# Shaping a minibinder for the MGS-like domain of carbamoyl phosphate synthase

The surface our binder covers combines a hydrophobic helical face, a neighboring strand and loop, and several arginines. It belongs to the MGS-like domain of the carbamoyl phosphate synthase large chain from *Fusobacterium nucleatum* subsp. *nucleatum*. The binder has 63 residues, with two helices joined by a loop.

Target: IKIKDYGRVLFTIDDKNKEAALNLAKGFSDVGFSILTTEGTGIYFEEYGLKVKKVGKIDNSDYSVLDAIQNGDVDIVINTTTKGKSSEKDGFRIRRKATEYGVICFTSLDTANALLRVIESMSFRVQTL

Starting binder: DEEELIRKIIALLNKLIDLEQRINEGDDEDEYDEYDLKELQETLNKMLDRLARIRERERERER

In silico complex, binder last:
């Protein structure tokens, strides 16, 4: 993967993971990323003061998460799913599109947080005084 | 040392991304993929902890 300390990261998060995802999103924002979200995730993030850009639902919008991936508007996708029916179907389409267009797609907040820790380490390679 | 550890962490991240996608996309029949995932995550956490210790050791030497 290519490591960048700027760009656009898209969060599509199930309800039980939204709190942990918010902390991660704040971390990505702090290092310089713009935060994109699906509507439900974005409403949650905005309630806690995080600035986001919301994208539309896959099947009923002029500009969806799939369009964002396809158009190159997203550098990283973070999609959490649990094994389940409808959430898994949307997740599959998102992950497939990301792979097709060469966009990094995390399905685990822990793995995405590990990338953030690496980015933070690289941002402070020179010891702060 | 720190740069090599970072490279190793990035390589492990790539493996985790690939494995996690297989688990989410497969008709999951393979309990070993779930076990492998847990092992790789534990290894990653250990490497990140090592990175943190290296940075702390560097700070102490500069004092």
């Amino acid at each position: 993967i290519k490591i960048k300390d700027y760009g656009r990261v898209l969060f599509t998060i199930d309800d039980k993971n939204k709190e942990a995802a918010l902390n991660l999103a704040k971390g990505f924002s702090d290092v310089g990323f713009s935060i994109l979200t699906t509507e439900g995730t974005g409403i949650y993030f905005e309630e806690y003061g995080l600035k986001v850009k919301k994208v539309g639902k896959i099947d009923n919008s002029d500009y969806s998460v799939l369009d964002a991936i396809q158009n190159g508007d997203v550098d990283i996708v973070i999609n959490t799913t649990t094994k389940g029916k409808s959430s898994e179907k949307d997740g599959f389409r998102i992950r497939r599109k990301a792979t097709e267009y060469g966009v990094i797609c995390f399905t685990s907040l822990d793995t995405a947080n590990a990338l953030l820790r690496v980015i933070e380490s690289m941002s402070f390679r020179v010891q702060t005084l | 040392d720190e740069e090599e550890l970072i490279r190793k962490i990035i390589a492990l991240l790539n493996k985790l991304i690939d494995l996690e996608q297989r688990i989410n996309e497969g008709d999951d029949e393979d309990e070993y993929d779930e076990y492998d995932l847990k092992e790789l995550q534990e290894t990653l956490n250990k490497m990140l902890d090592r990175l943190a210790r290296i940075r702390e050791r560097e700070r102490e030497r500069e004092r």

All structures and outcomes here come from computational prediction, with nothing measured. Each round makes several swaps in the working design, the best binder so far, so individual causes are inferences.

## Round 1

The predicted affinity conferred by E20Q, D27G and Q41V far exceeds that of the starting binder. In helix 1, E20 hydrogen-bonds to target T111. The pose now shifts, and Q20 lies against target C105 and F106 while hydrogen-bonding to T107, including its backbone. An amide can both donate and accept hydrogen bonds, which plausibly suits this strand edge.

In helix 2, Q41 only grazes the target, whereas V41 settles against D110 and T111. G27, in the loop, makes no lasting contact. Binder I9 and L13 also gain contact with target V118. All three swaps carry forward and share the credit.

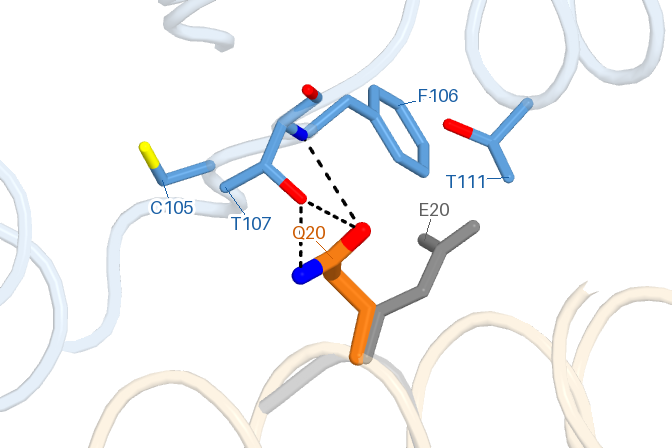
E20Q near target C105, F106, T107 and T111, with the old binder overlaid on the new pose (old side chain gray, new orange, target residues blue). Here and below, any dashes link polar atoms that lie close in one sampled model; a bond that most other predictions lack is treated as absent in the text.

## Round 2

E2Y, L37K, L44M and N45Y greatly weaken predicted binding. In helix 2, M44 keeps leucine's contact with target A114 but loses V118. Y45 trades asparagine's hydrogen bond to target R117 for bonds to D110 and N113, K37 bonds to T107, and Y2 makes no stable contact. Meanwhile, binder Q20 loses its hold on the T107 backbone, so the new bonds may come at the expense of a better fit. The working design stays.

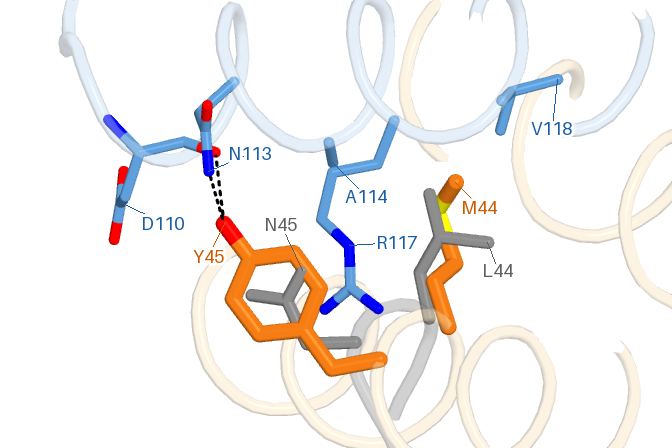
N45Y and L44M beside target D110, N113, A114, R117 and V118.

## Round 3

The predicted effect of E3R, L13A, L16A and E60R is roughly neutral. In helix 1, A13 still reaches target V118 but loses L115, and A16 gives up a faint touch on T111 and A114. Binder positions 3 and 60 stay off the interface. Neither leucine seems essential, but we keep the working design.

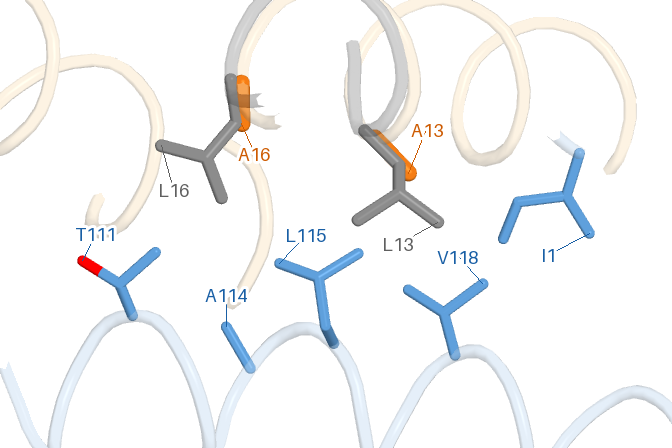
L13A and L16A near target T111, A114, L115 and V118.

## Round 4

The model says L16F, Q20M, N24D and L48K greatly weaken the interface. No reliable pose emerges, so we can only reason from the old contacts. M20 lacks the amide that bonds to target T107, and D24 cannot donate a side-chain hydrogen bond to the C105 backbone. K48 brings positive charge to where leucine rests on target R117 and V118, while F16 adds bulk near T111. Any could contribute, and all are dropped.

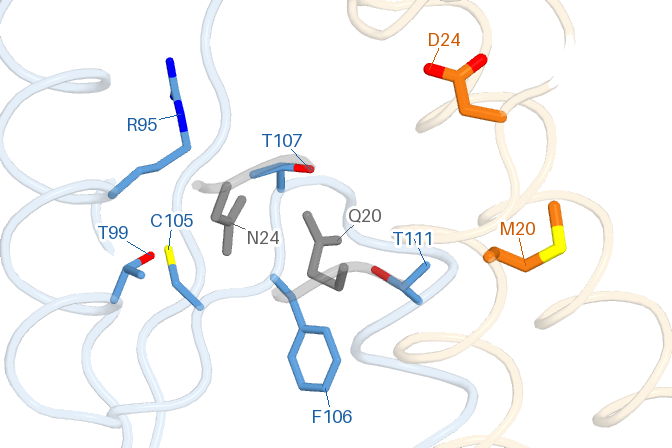
Q20M and N24D, overlaid on the earlier pose, near target R95, C105, F106 and T107.

## Round 5

With E2T, E3K, L13A and L48A, the binder is expected to associate less readily. Shortening L48 in helix 2 preserves contact with target R117 but loses V118. A13 again loses target L115, and T2 and K3 make no lasting contact. Since round 3 tolerates L13A, suspicion falls on L48A, alone or through thinning the cover over V118 from both helices. We discard the set.

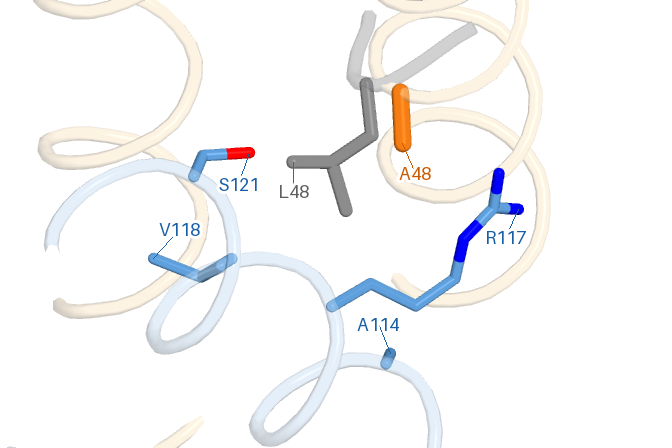
L48A facing target A114, R117, V118 and S121.

## Round 6

The predicted affinity conferred by I10L, Q21R, D33L and Y35A exceeds that of the working design. In helix 1, L10 brushes target V118 and M122, where isoleucine has no stable contact. R21 grazes T99, as glutamine does, but no longer I104. Positions 33 and 35 in helix 2 remain off the interface. These small contact changes do not explain the gain. All four swaps join the working design.

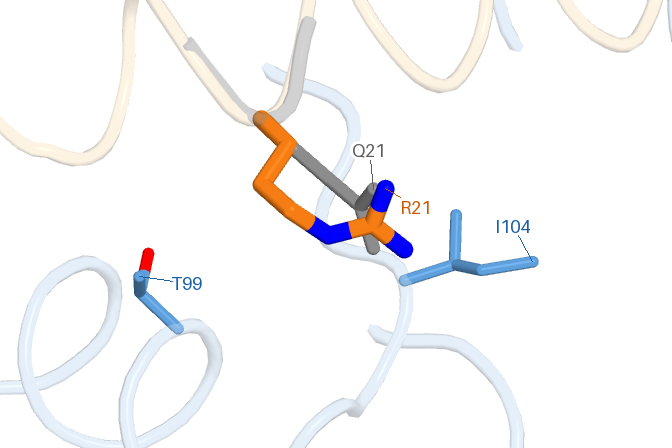
Q21R near target T99 and I104.

## Round 7

L13I, E25D, E29D and L37Q leave predicted binding about as it is. I13 covers target L115 and V118 just as leucine does, as befits a similarly sized hydrophobic residue. The shorter D25 loosens contact with T99, Q37 adds a hydrogen bond to T111, and D29 stays clear of the target. Nothing carries forward.

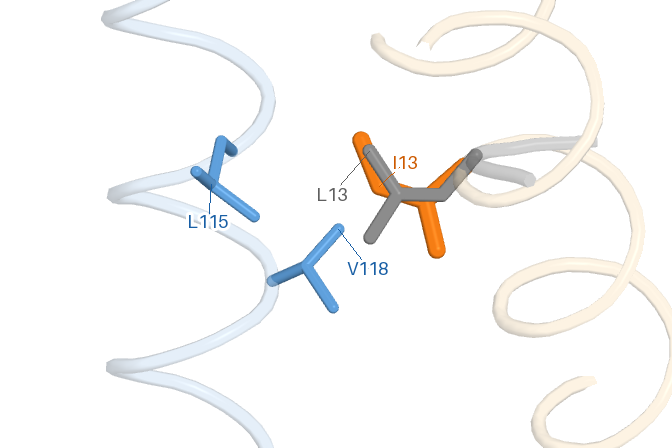
L13I against target L115 and V118.

## Round 8

The computed effect of A11Y, R22A and E29V is essentially neutral. These helix 1 and loop positions have no lasting target contact before or after, which probably explains their tolerance of such different chemistry. The working design stands.

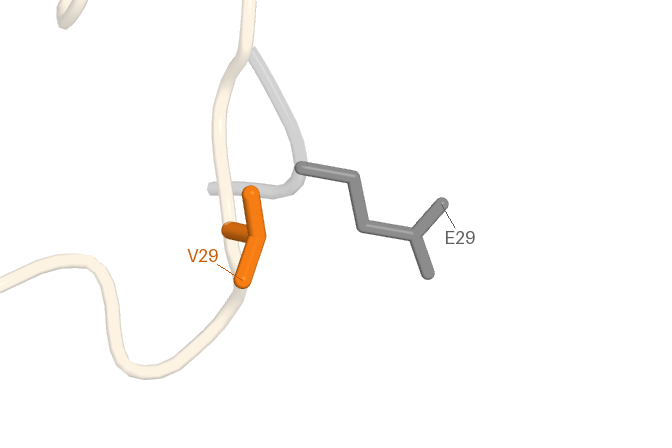
E29V, with the old binder overlaid on the new pose and no target residue close enough to draw.

## Round 9

The model says I9V, L13A, L19V and E25R leave the interface about as strong. V9 and A13 still reach target V118, although L115 contact is lost, and position 19 stays out of contact. R25 rests on target T99 as glutamate does, suggesting that charge matters little there. We keep none of them.

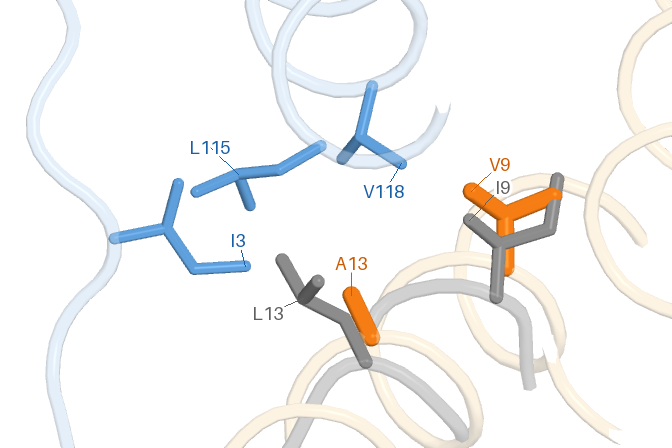
L13A and I9V near target I3, L115 and V118.

## Round 10

With I6Y, L13F and D49E, predicted association is weaker. Binder I6 sits against target M122 and R125, which Y6 only skims. F13 keeps L115 and V118 and reaches target I3, but binder I9 loses V118, perhaps displaced by the larger rings. In helix 2, E49 loses aspartate's salt bridge to target R117, so keeping the charge does not preserve the pairing. The set is dropped.

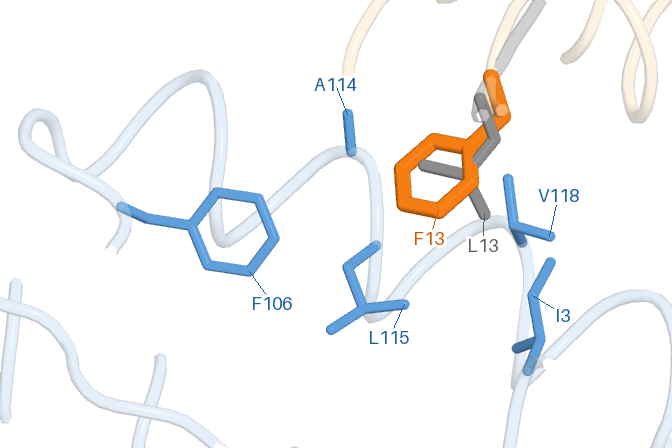
L13F among target I3, F106, A114, L115 and V118.

## Round 11

The affinity predicted for E29Q, N45D and L51F trails that of the working design. D45 turns a hydrogen bond with target R117 into a salt bridge, F51 presses more fully on S121 than leucine does, and Q29 stays out of contact. These apparent gains leave the loss unexplained, though burying another acid near binder D49 could be costly. The working design holds.

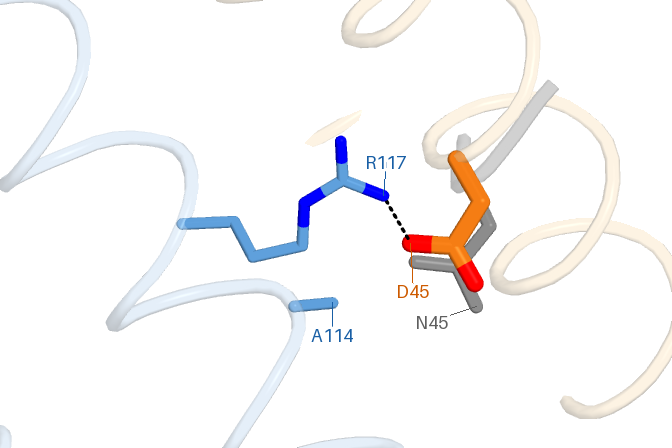
N45D beside target A114 and R117.

## Round 12

D28K, L37F and D49Y sharply weaken predicted binding, and the model finds no dependable pose. Y49 removes the acid that pairs with target R117. K28 puts a positive charge in the loop near target K85, and F37 may crowd T111, which leucine only grazes. We cannot separate these effects and keep none of the swaps.

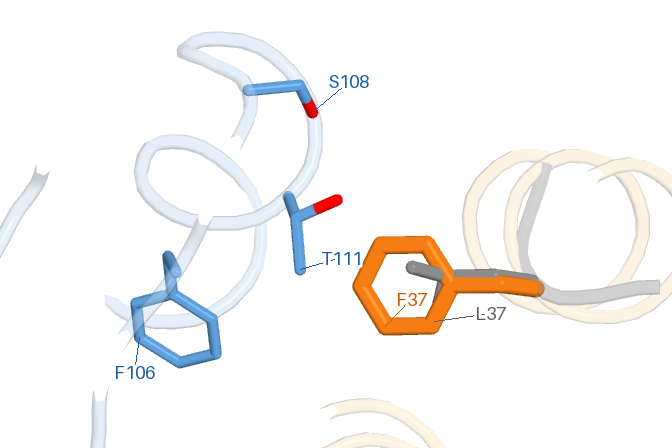
L37F, overlaid on the earlier pose, near target F106, S108 and T111.

## Round 13

The predicted effect of N45R, L48F and R55S is a large reduction in binding, again without a trustworthy pose. All three alter contacts made by helix 2. R45 may repel target R117, and F48 may be too bulky for leucine's place against R117 and V118. S55 is probably too short to match arginine, which bonds to the S121 backbone and lies on F124. All are discarded.

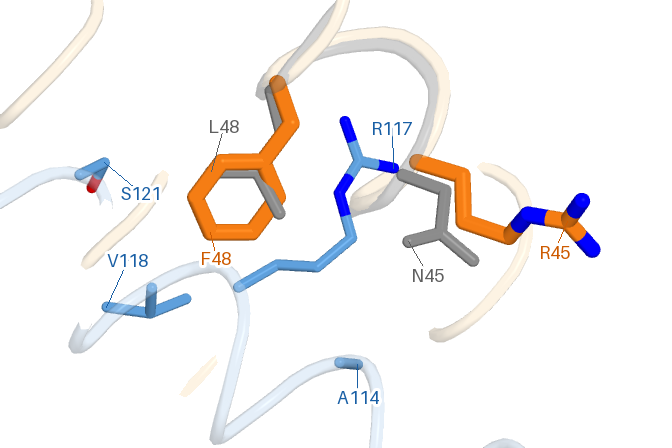
L48F and N45R, overlaid on the earlier pose, near target A114, R117, V118 and S121.

## Round 14

The model says L13A, K15R, E25R and E42K leave binding about level. As before, A13 retains target V118 without L115, and R25 retains T99. Binder positions 15 and 42 make no stable contact in either form, so even reversing the charge at 42 seems harmless. The working design is unchanged.

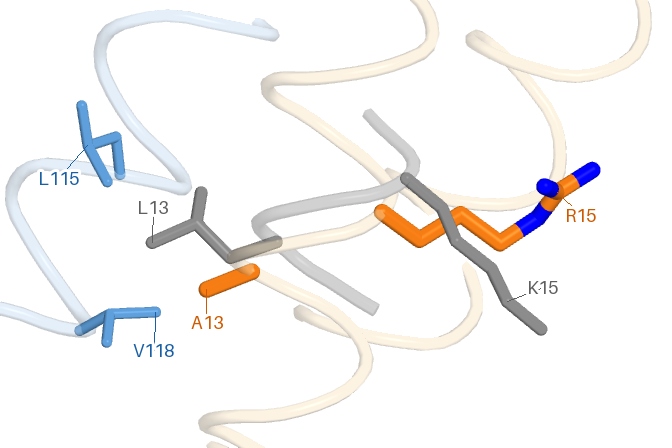
L13A and K15R near target L115 and V118.

## Round 15

With I9V, R21K, E25S and D28L, the binder is expected to associate about as readily. V9 keeps target V118, K21 moves from T99 to I104, and S25 only brushes T99. L28 gives up a faint contact with K85. These peripheral contacts appear adaptable, and no swap is retained.

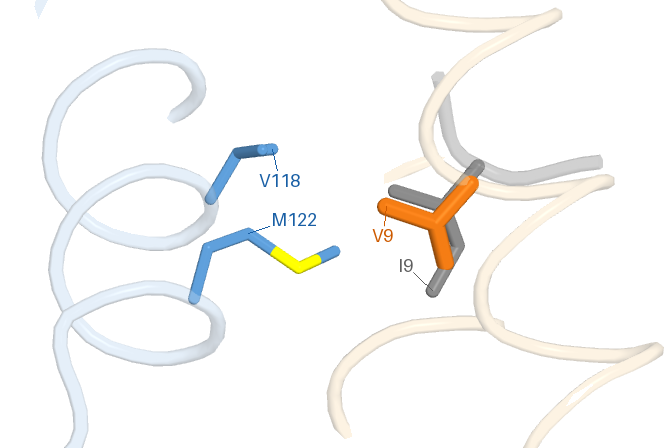
I9V near target V118 and M122.

## Round 16

The predicted affinity conferred by I6V, A11E, L16A and E29V roughly equals that of the working design. V6 loses target M122 and only skims R125, while A16 loses T111. E11 and V29 make no lasting contact. Trimming these helix 1 side chains seems affordable, but offers no reason to keep them trimmed.

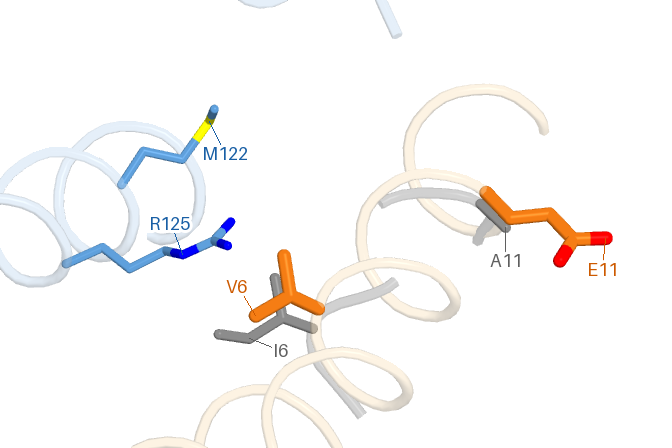
I6V and A11E near target M122 and R125.

## What this target wants

The best design is the one from round 6, carrying I10L, E20Q, Q21R, D27G, D33L, Y35A and Q41V. It has a confidently modelled interface and is predicted to bind far better than the start.

Final binder: DEEELIRKILALLNKLIDLQRRINEGGDEDEYLEADLKELVETLNKMLDRLARIRERERERER

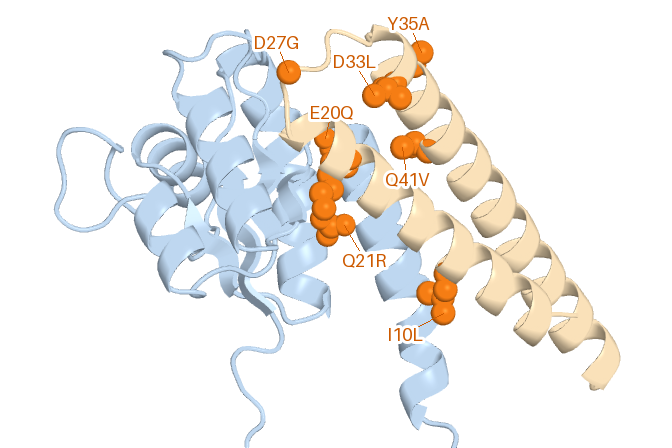
The final complex, with the target pale blue, the binder pale orange and side chains that differ from the start as orange spheres.

The predictions favor amides at binder positions 20 and 24, where they hydrogen-bond to target T107 and the C105 backbone, with I17 against I104 and F106. They also favor moderate-sized hydrophobic residues along the target helix: V41 on D110 and T111, and L44 and L48 on V118. Binder positions 6, 9, 13 and 16 extend this cover but tolerate smaller side chains.

Target R117 appears best served by neutral N45 and the short acid D49, while binder R55 spans S121 and F124. Every set altering position 45, 48 or 49 fares worse in the predictions, although no swap is tested alone. The results argue against aromatic bulk within the interface, positive charge facing R117, and trading established contacts for a new hydrogen bond or salt bridge. Binder positions 11, 25 and 29 leave much more freedom.